Side-chain changes in a nanobody directed at a MafI family immunity protein

A glutamate set beside a phenylalanine on an exposed helix marks the site examined here, where acidic and nonpolar side chains lie close together. The target was a MafI family immunity protein from Escherichia, possibly a single domain of it, and the binder was a 125-residue nanobody. All structures and outcomes were computed, and none was measured in an assay.

Target sequence: MMTTATGIELKEFGENFHDRLSEDELNYALSYIDFGEEPLAFEILCDYICENDLVITKSEYEHLCSF

Starting nanobody: QVQLVESGGGVVQPGRSLRLSCAASGSISSIKIMGWYRQAPGKQRELVASILISTSATNYADSVKGRFTISRDNSKNTMYLQMNSLKPEDTAVYYCYANLFYLDDDGDAKAKIYWGQGTQVTVSS

Residues are numbered sequentially along each chain, without an antibody numbering scheme. Every change was made in the binder, and each design was built on and compared with the best so far, called the reference. The starting nanobody, modelled as touching the target through all three CDR loops and part of its framework, was the first reference.

With leucine in place of Lys32 in CDR1, predicted binding remained comparable. The lysine had lain against target Phe42 and Leu64 and hydrogen-bonded to the backbone of Cys65, whereas leucine kept only Phe42. The lost contacts apparently contributed little on balance, and the reference stood.

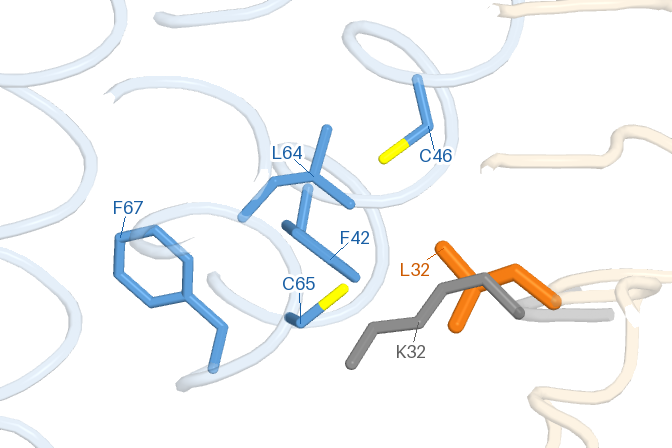
Leucine (new side chain, orange) in place of binder Lys32 (old side chain, gray), with target Phe42, Leu64 and Cys65 in blue. Here and below, any dashes link polar atoms that lie close in one sampled model; the text counts only contacts that most of the models share.

Predicted binding by the design with proline in place of Ser50 in CDR2 and tyrosine in place of Phe101 in CDR3 trailed that of the reference. The serine had hydrogen-bonded to target Glu43, and the phenylalanine had sat among target Cys46, Ile49, Cys50, Tyr61 and Leu64. The new design could not be placed reliably on the target. Either a strand distorted by proline or a hydroxyl forced into nonpolar surroundings could have been responsible.

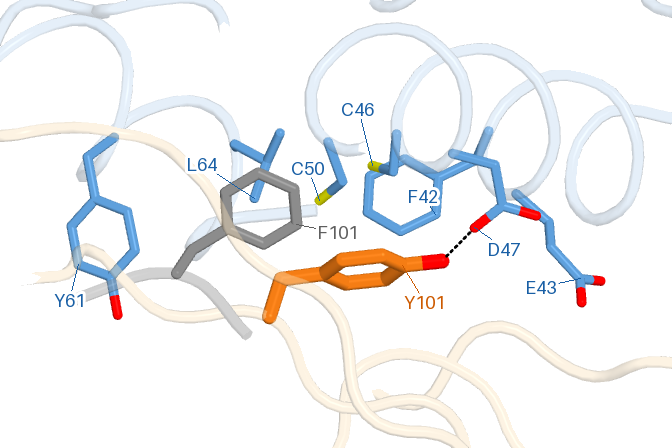
Tyrosine in place of binder Phe101, with target residues including Cys46, Cys50, Tyr61 and Leu64.

Once glycine was put in place of Lys32, leucine in place of Ile33 and phenylalanine in place of Leu103, the modelled interaction was undermined. Next to the lysine in CDR1, Ile33 had touched target Glu43 and Cys46, while Leu103 in CDR3 had met target Lys58 and Tyr61. No dependable complex emerged, and the loss could not be assigned to any one change.

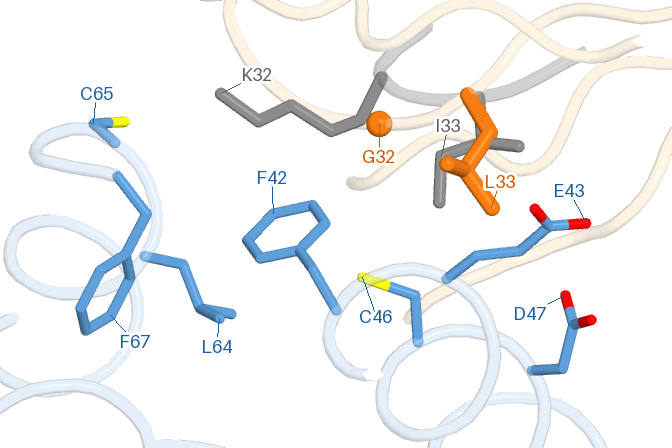
Glycine in place of binder Lys32 and leucine in place of Ile33, with target Phe42, Glu43, Cys46 and Leu64.

For glutamate in place of Asp108 and tyrosine in place of Ala109, both in CDR3, computed binding was on par with the reference. The glutamate reached target Val55, where aspartate had had no steady partner. The tyrosine kept alanine's contacts with target Ile56 and Tyr61 and added Thr57 and Lys58, and the loop formed main-chain hydrogen bonds to target Leu54 and Ile56. Binder Leu103, however, lost its hold on target Lys58 and Tyr61, which may have cancelled the gains. Neither change was kept.

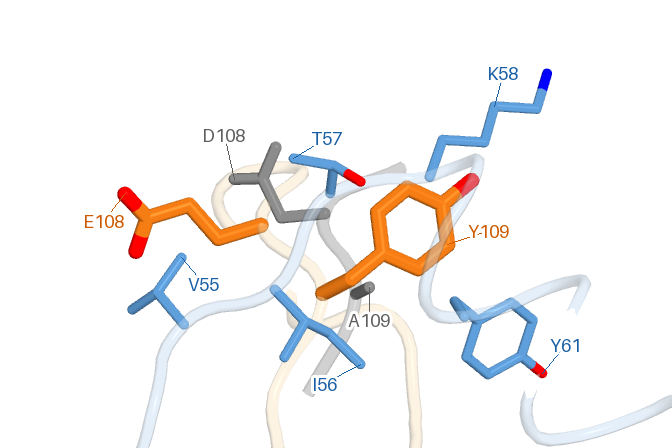
Glutamate in place of binder Asp108 and tyrosine in place of Ala109, with target Val55, Ile56, Thr57, Lys58 and Tyr61.

With leucine in place of Ala111 and alanine in place of Lys112 in CDR3, predicted binding deteriorated. Ala111 had rested against target Ile49 and Cys50, and Lys112 had only grazed the latter. Leucine may have been too bulky there, but the new binding geometry was uncertain and the changes were not separated.

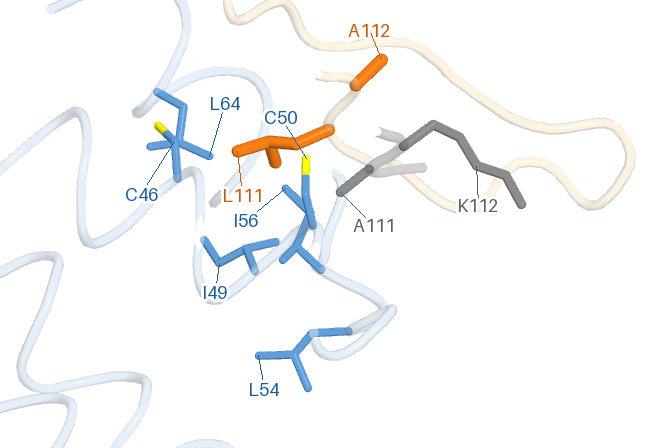
Leucine in place of binder Ala111 and alanine in place of Lys112, with target Ile49, Cys50 and Leu54.

Predicted binding by the design with histidine in place of Asn99 in CDR3 surpassed that of the reference. Histidine preserved the hydrogen bond to target Asp47 and the contact with Cys50, and also lay against Cys46 and Asp47. Binder Asn59 gained hydrogen bonds to the target backbone at Pro39 and Leu40, while binder Arg45 lost its salt bridge to target Glu51. The ring probably covered more of the helix while still satisfying the carboxylate. This design became the reference.

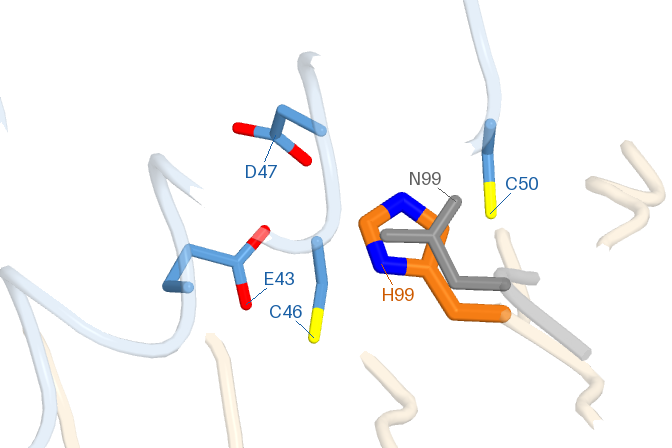
Histidine in place of binder Asn99, with target Glu43, Cys46, Asp47 and Cys50.

Once proline was put in place of Ala111, the modelled interaction was severely weakened. The alanine had touched target Cys50, and the proline design found no well-defined position on the target. Proline restricts the backbone and removes an amide hydrogen, which this version of CDR3 may have been unable to accommodate.

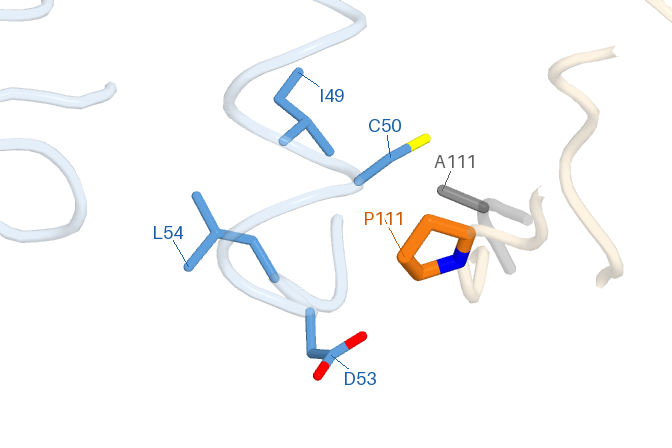
Proline in place of binder Ala111, with target Ile49, Cys50, Asp53 and Leu54.

For phenylalanine in place of Ile33, computed binding was weaker than that of the reference. Isoleucine had fitted against target Phe42, Glu43 and Cys46. The new contacts could not be established, although an aromatic ring was plausibly too large so close to the helix.

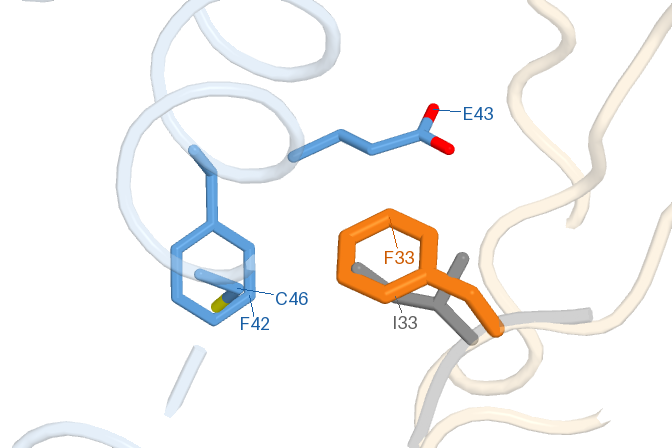
Phenylalanine in place of binder Ile33, with target Phe42, Glu43 and Cys46.

With proline in place of Lys32 in CDR1 and valine in place of Thr58 in CDR2, predicted binding deteriorated sharply. The lysine had contacted target Phe42, Leu64 and Cys65, whereas the threonine had only brushed target Pro39. Distortion of CDR1 was a possible cause, but there was no trustworthy complex to inspect, and an effect of the valine could not be excluded.

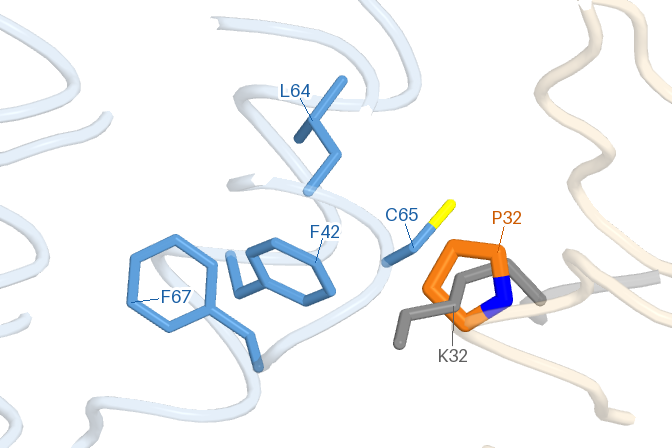
Proline in place of binder Lys32, with target Phe42, Leu64, Cys65 and Phe67.

Predicted binding by the design with isoleucine in place of Leu52 and serine in place of Thr55, both in CDR2, exceeded that of the reference. Isoleucine retained leucine's contact with target Phe42 and also reached Pro39. The threonine had skimmed target Phe67, and the serine had no steady partner in this model. A closer nonpolar fit may explain the gain, though neither change was tested alone. Both were carried forward.

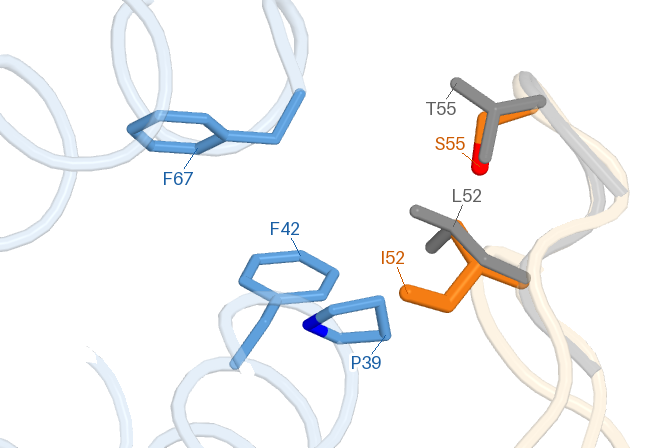
Isoleucine in place of binder Leu52 and serine in place of Thr55, with target Pro39, Phe42 and Phe67.

Once threonine was put in place of Ile33, the modelled interaction was greatly strengthened. Isoleucine had presented only hydrocarbon to target Phe42, Glu43 and Cys46, whereas threonine stayed against Phe42 and hydrogen-bonded to Glu43. Binder Ser50 and Tyr97 settled against the same glutamate, although hydrogen bonds from binder Tyr37, Ser50 and Asn59 to target Asp47, Glu43 and Pro39, respectively, were lost. Giving the carboxylate a polar neighbour here probably outweighed those losses, and this design became the reference.

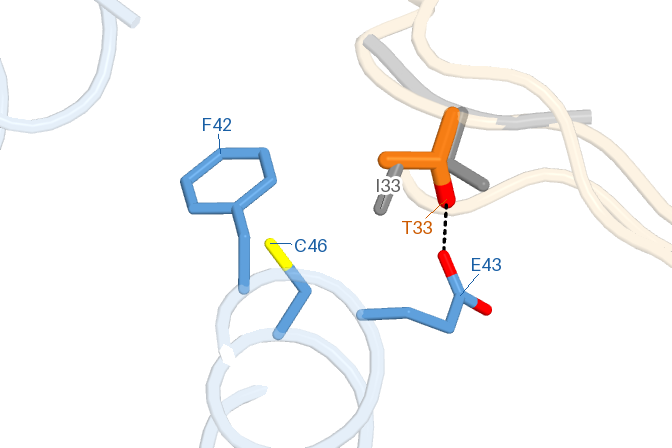
Threonine in place of binder Ile33, with target Phe42, Glu43 and Cys46.

For tryptophan in place of Tyr97 in CDR3, computed binding was weaker than that of the reference. Both rings touched target Glu43, but only tyrosine hydrogen-bonded to it. Binder Asn59 gained hydrogen bonds to the target backbone at Pro39 and Leu40, which apparently did not make up for the missing hydroxyl.

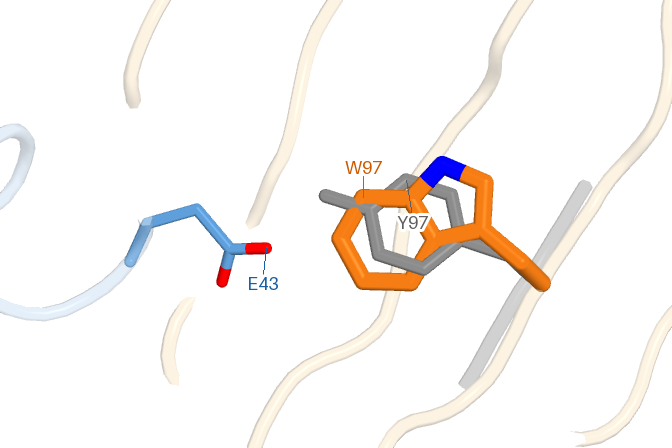
Tryptophan in place of binder Tyr97, with target Glu43.

With lysine in place of His99, predicted binding deteriorated. Lysine kept the contacts with target Cys46, Asp47 and Cys50 and exchanged the hydrogen bond to Asp47 for salt bridges with Glu43 and Asp47. The contacts alone did not explain the loss. Burying a flexible, charged chain may have cost more than burying the compact ring.

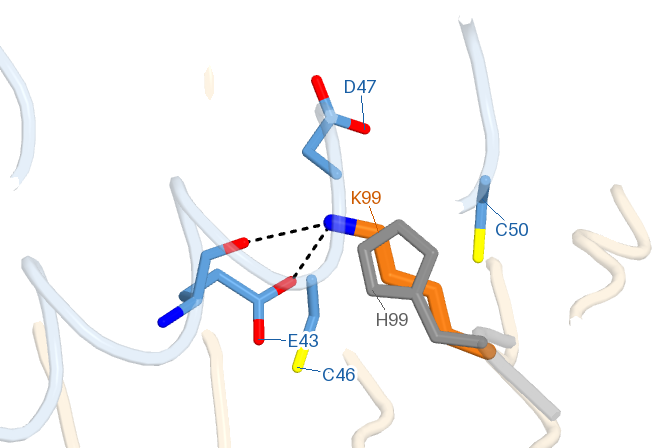
Lysine in place of binder His99, with target Glu43, Cys46, Asp47 and Cys50.

Predicted binding by the design with glycine in place of Ala57 in CDR2 and asparagine in place of Phe101 fell far behind that of the reference. The alanine had covered target Pro39, and the phenylalanine had filled the nonpolar patch around target Ile49, Tyr61 and Leu64. No reliable arrangement was found afterwards. A small amide would suit that patch poorly, although the glycine may also have contributed.

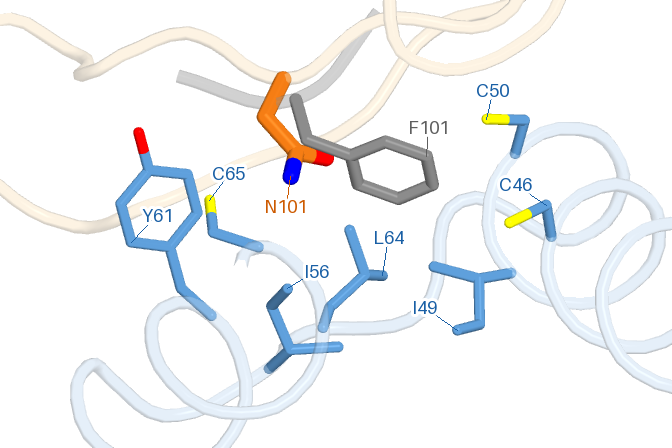
Asparagine in place of binder Phe101, superimposed on the reference pose, with target Cys46, Ile49, Cys50, Tyr61 and Leu64.

Once aspartate was put in place of Lys110, proline in place of Ala111 and lysine in place of Ile113, all in CDR3, the modelled interaction was strengthened. Isoleucine had leaned on target Cys50 and Glu51, and the new lysine formed salt bridges with Asp47 and Glu51. Proline extended alanine's contact with target Cys50 to Ile49, Asp53 and Leu54, while position 110, previously without a steady partner, just grazed Val55. Binder Lys32 shifted from target Phe42 toward Tyr61, and binder Leu103 left target Lys58. Because the same proline had been strongly unfavourable alone, its effect seemed to depend on its new neighbours or on the changes adopted in between. All three changes were carried forward.

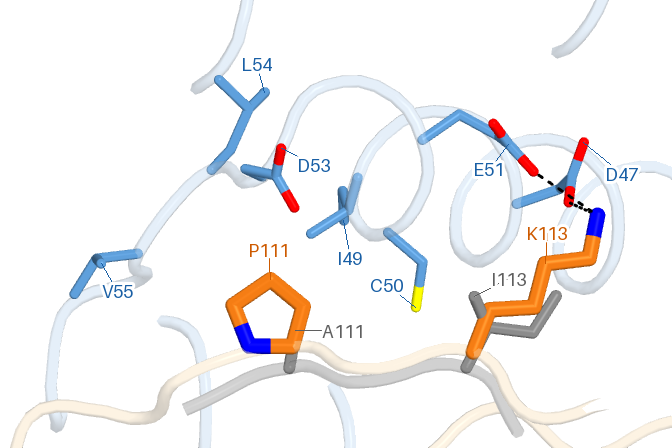
Proline in place of binder Ala111 and lysine in place of Ile113, with target Asp47, Ile49, Cys50, Glu51, Asp53 and Leu54.

For valine in place of Thr33, computed binding was far weaker than that of the reference. Valine still touched target Phe42 but could not hydrogen-bond to Glu43. Binder Ser50, Lys65 and Phe101 also lost contact with target Glu43, Glu37 and Cys50, respectively. Since valine nearly matches threonine in shape, the comparison pointed to the hydroxyl as the important feature.

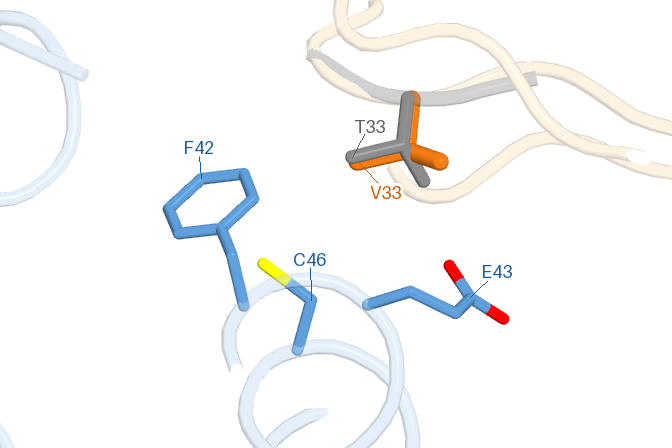
Valine in place of binder Thr33, with target Phe42, Glu43 and Cys46.

With histidine in place of Lys113, predicted binding deteriorated sharply. Histidine touched target Cys50 and hydrogen-bonded to Glu51, but the salt bridges with Asp47 and Glu51 disappeared, and binder Phe101 lost contact with target Cys50. A shorter, mostly neutral side chain was probably a poor substitute for lysine between these acids.

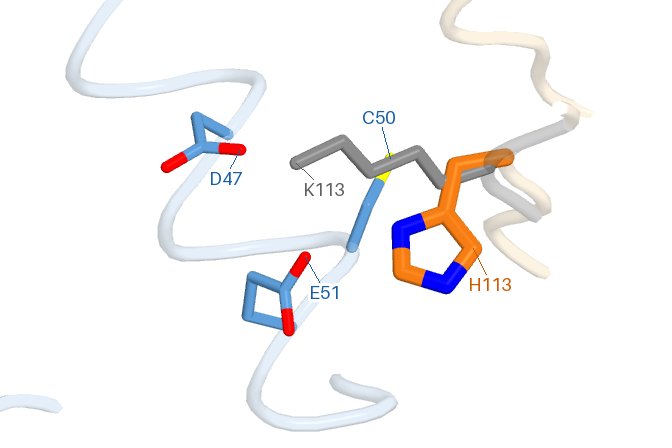
Histidine in place of binder Lys113, with target Asp47, Cys50 and Glu51.

The best design overall differed from the start by Thr33, Ile52, Ser55, His99, Asp110, Pro111 and Lys113. It was predicted to bind far better than the starting nanobody, and its interface was modelled with confidence.

Final nanobody: QVQLVESGGGVVQPGRSLRLSCAASGSISSIKTMGWYRQAPGKQRELVASIIISSSATNYADSVKGRFTISRDNSKNTMYLQMNSLKPEDTAVYYCYAHLFYLDDDGDADPKKYWGQGTQVTVSS

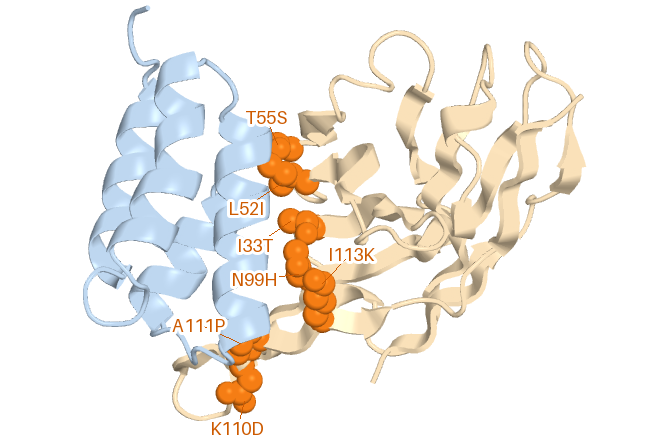
The final complex, with the target in pale blue, the binder in pale orange and the side chains that differ from the start as orange spheres.

Taken together, the predictions favoured a binder that met target Glu43, Asp47 and Glu51 with well-matched polar groups. In the binder, these were a small hydroxyl-bearing side chain at position 33, tyrosine at 97, histidine at 99 and a long, positively charged side chain at 113. Nonpolar contacts flanked them, with binder Phe101 in the patch around target Ile49, Tyr61 and Leu64, and binder Ile52 over target Pro39 and Phe42, although the evidence for both came from combined changes. The predictions disfavoured purely nonpolar side chains at 33, tryptophan at 97, histidine at 113 and lysine at 99, despite its salt bridges. Designs that replaced Phe101 also fared worse, as did those that introduced proline, except when Pro111 arrived with Asp110 and Lys113.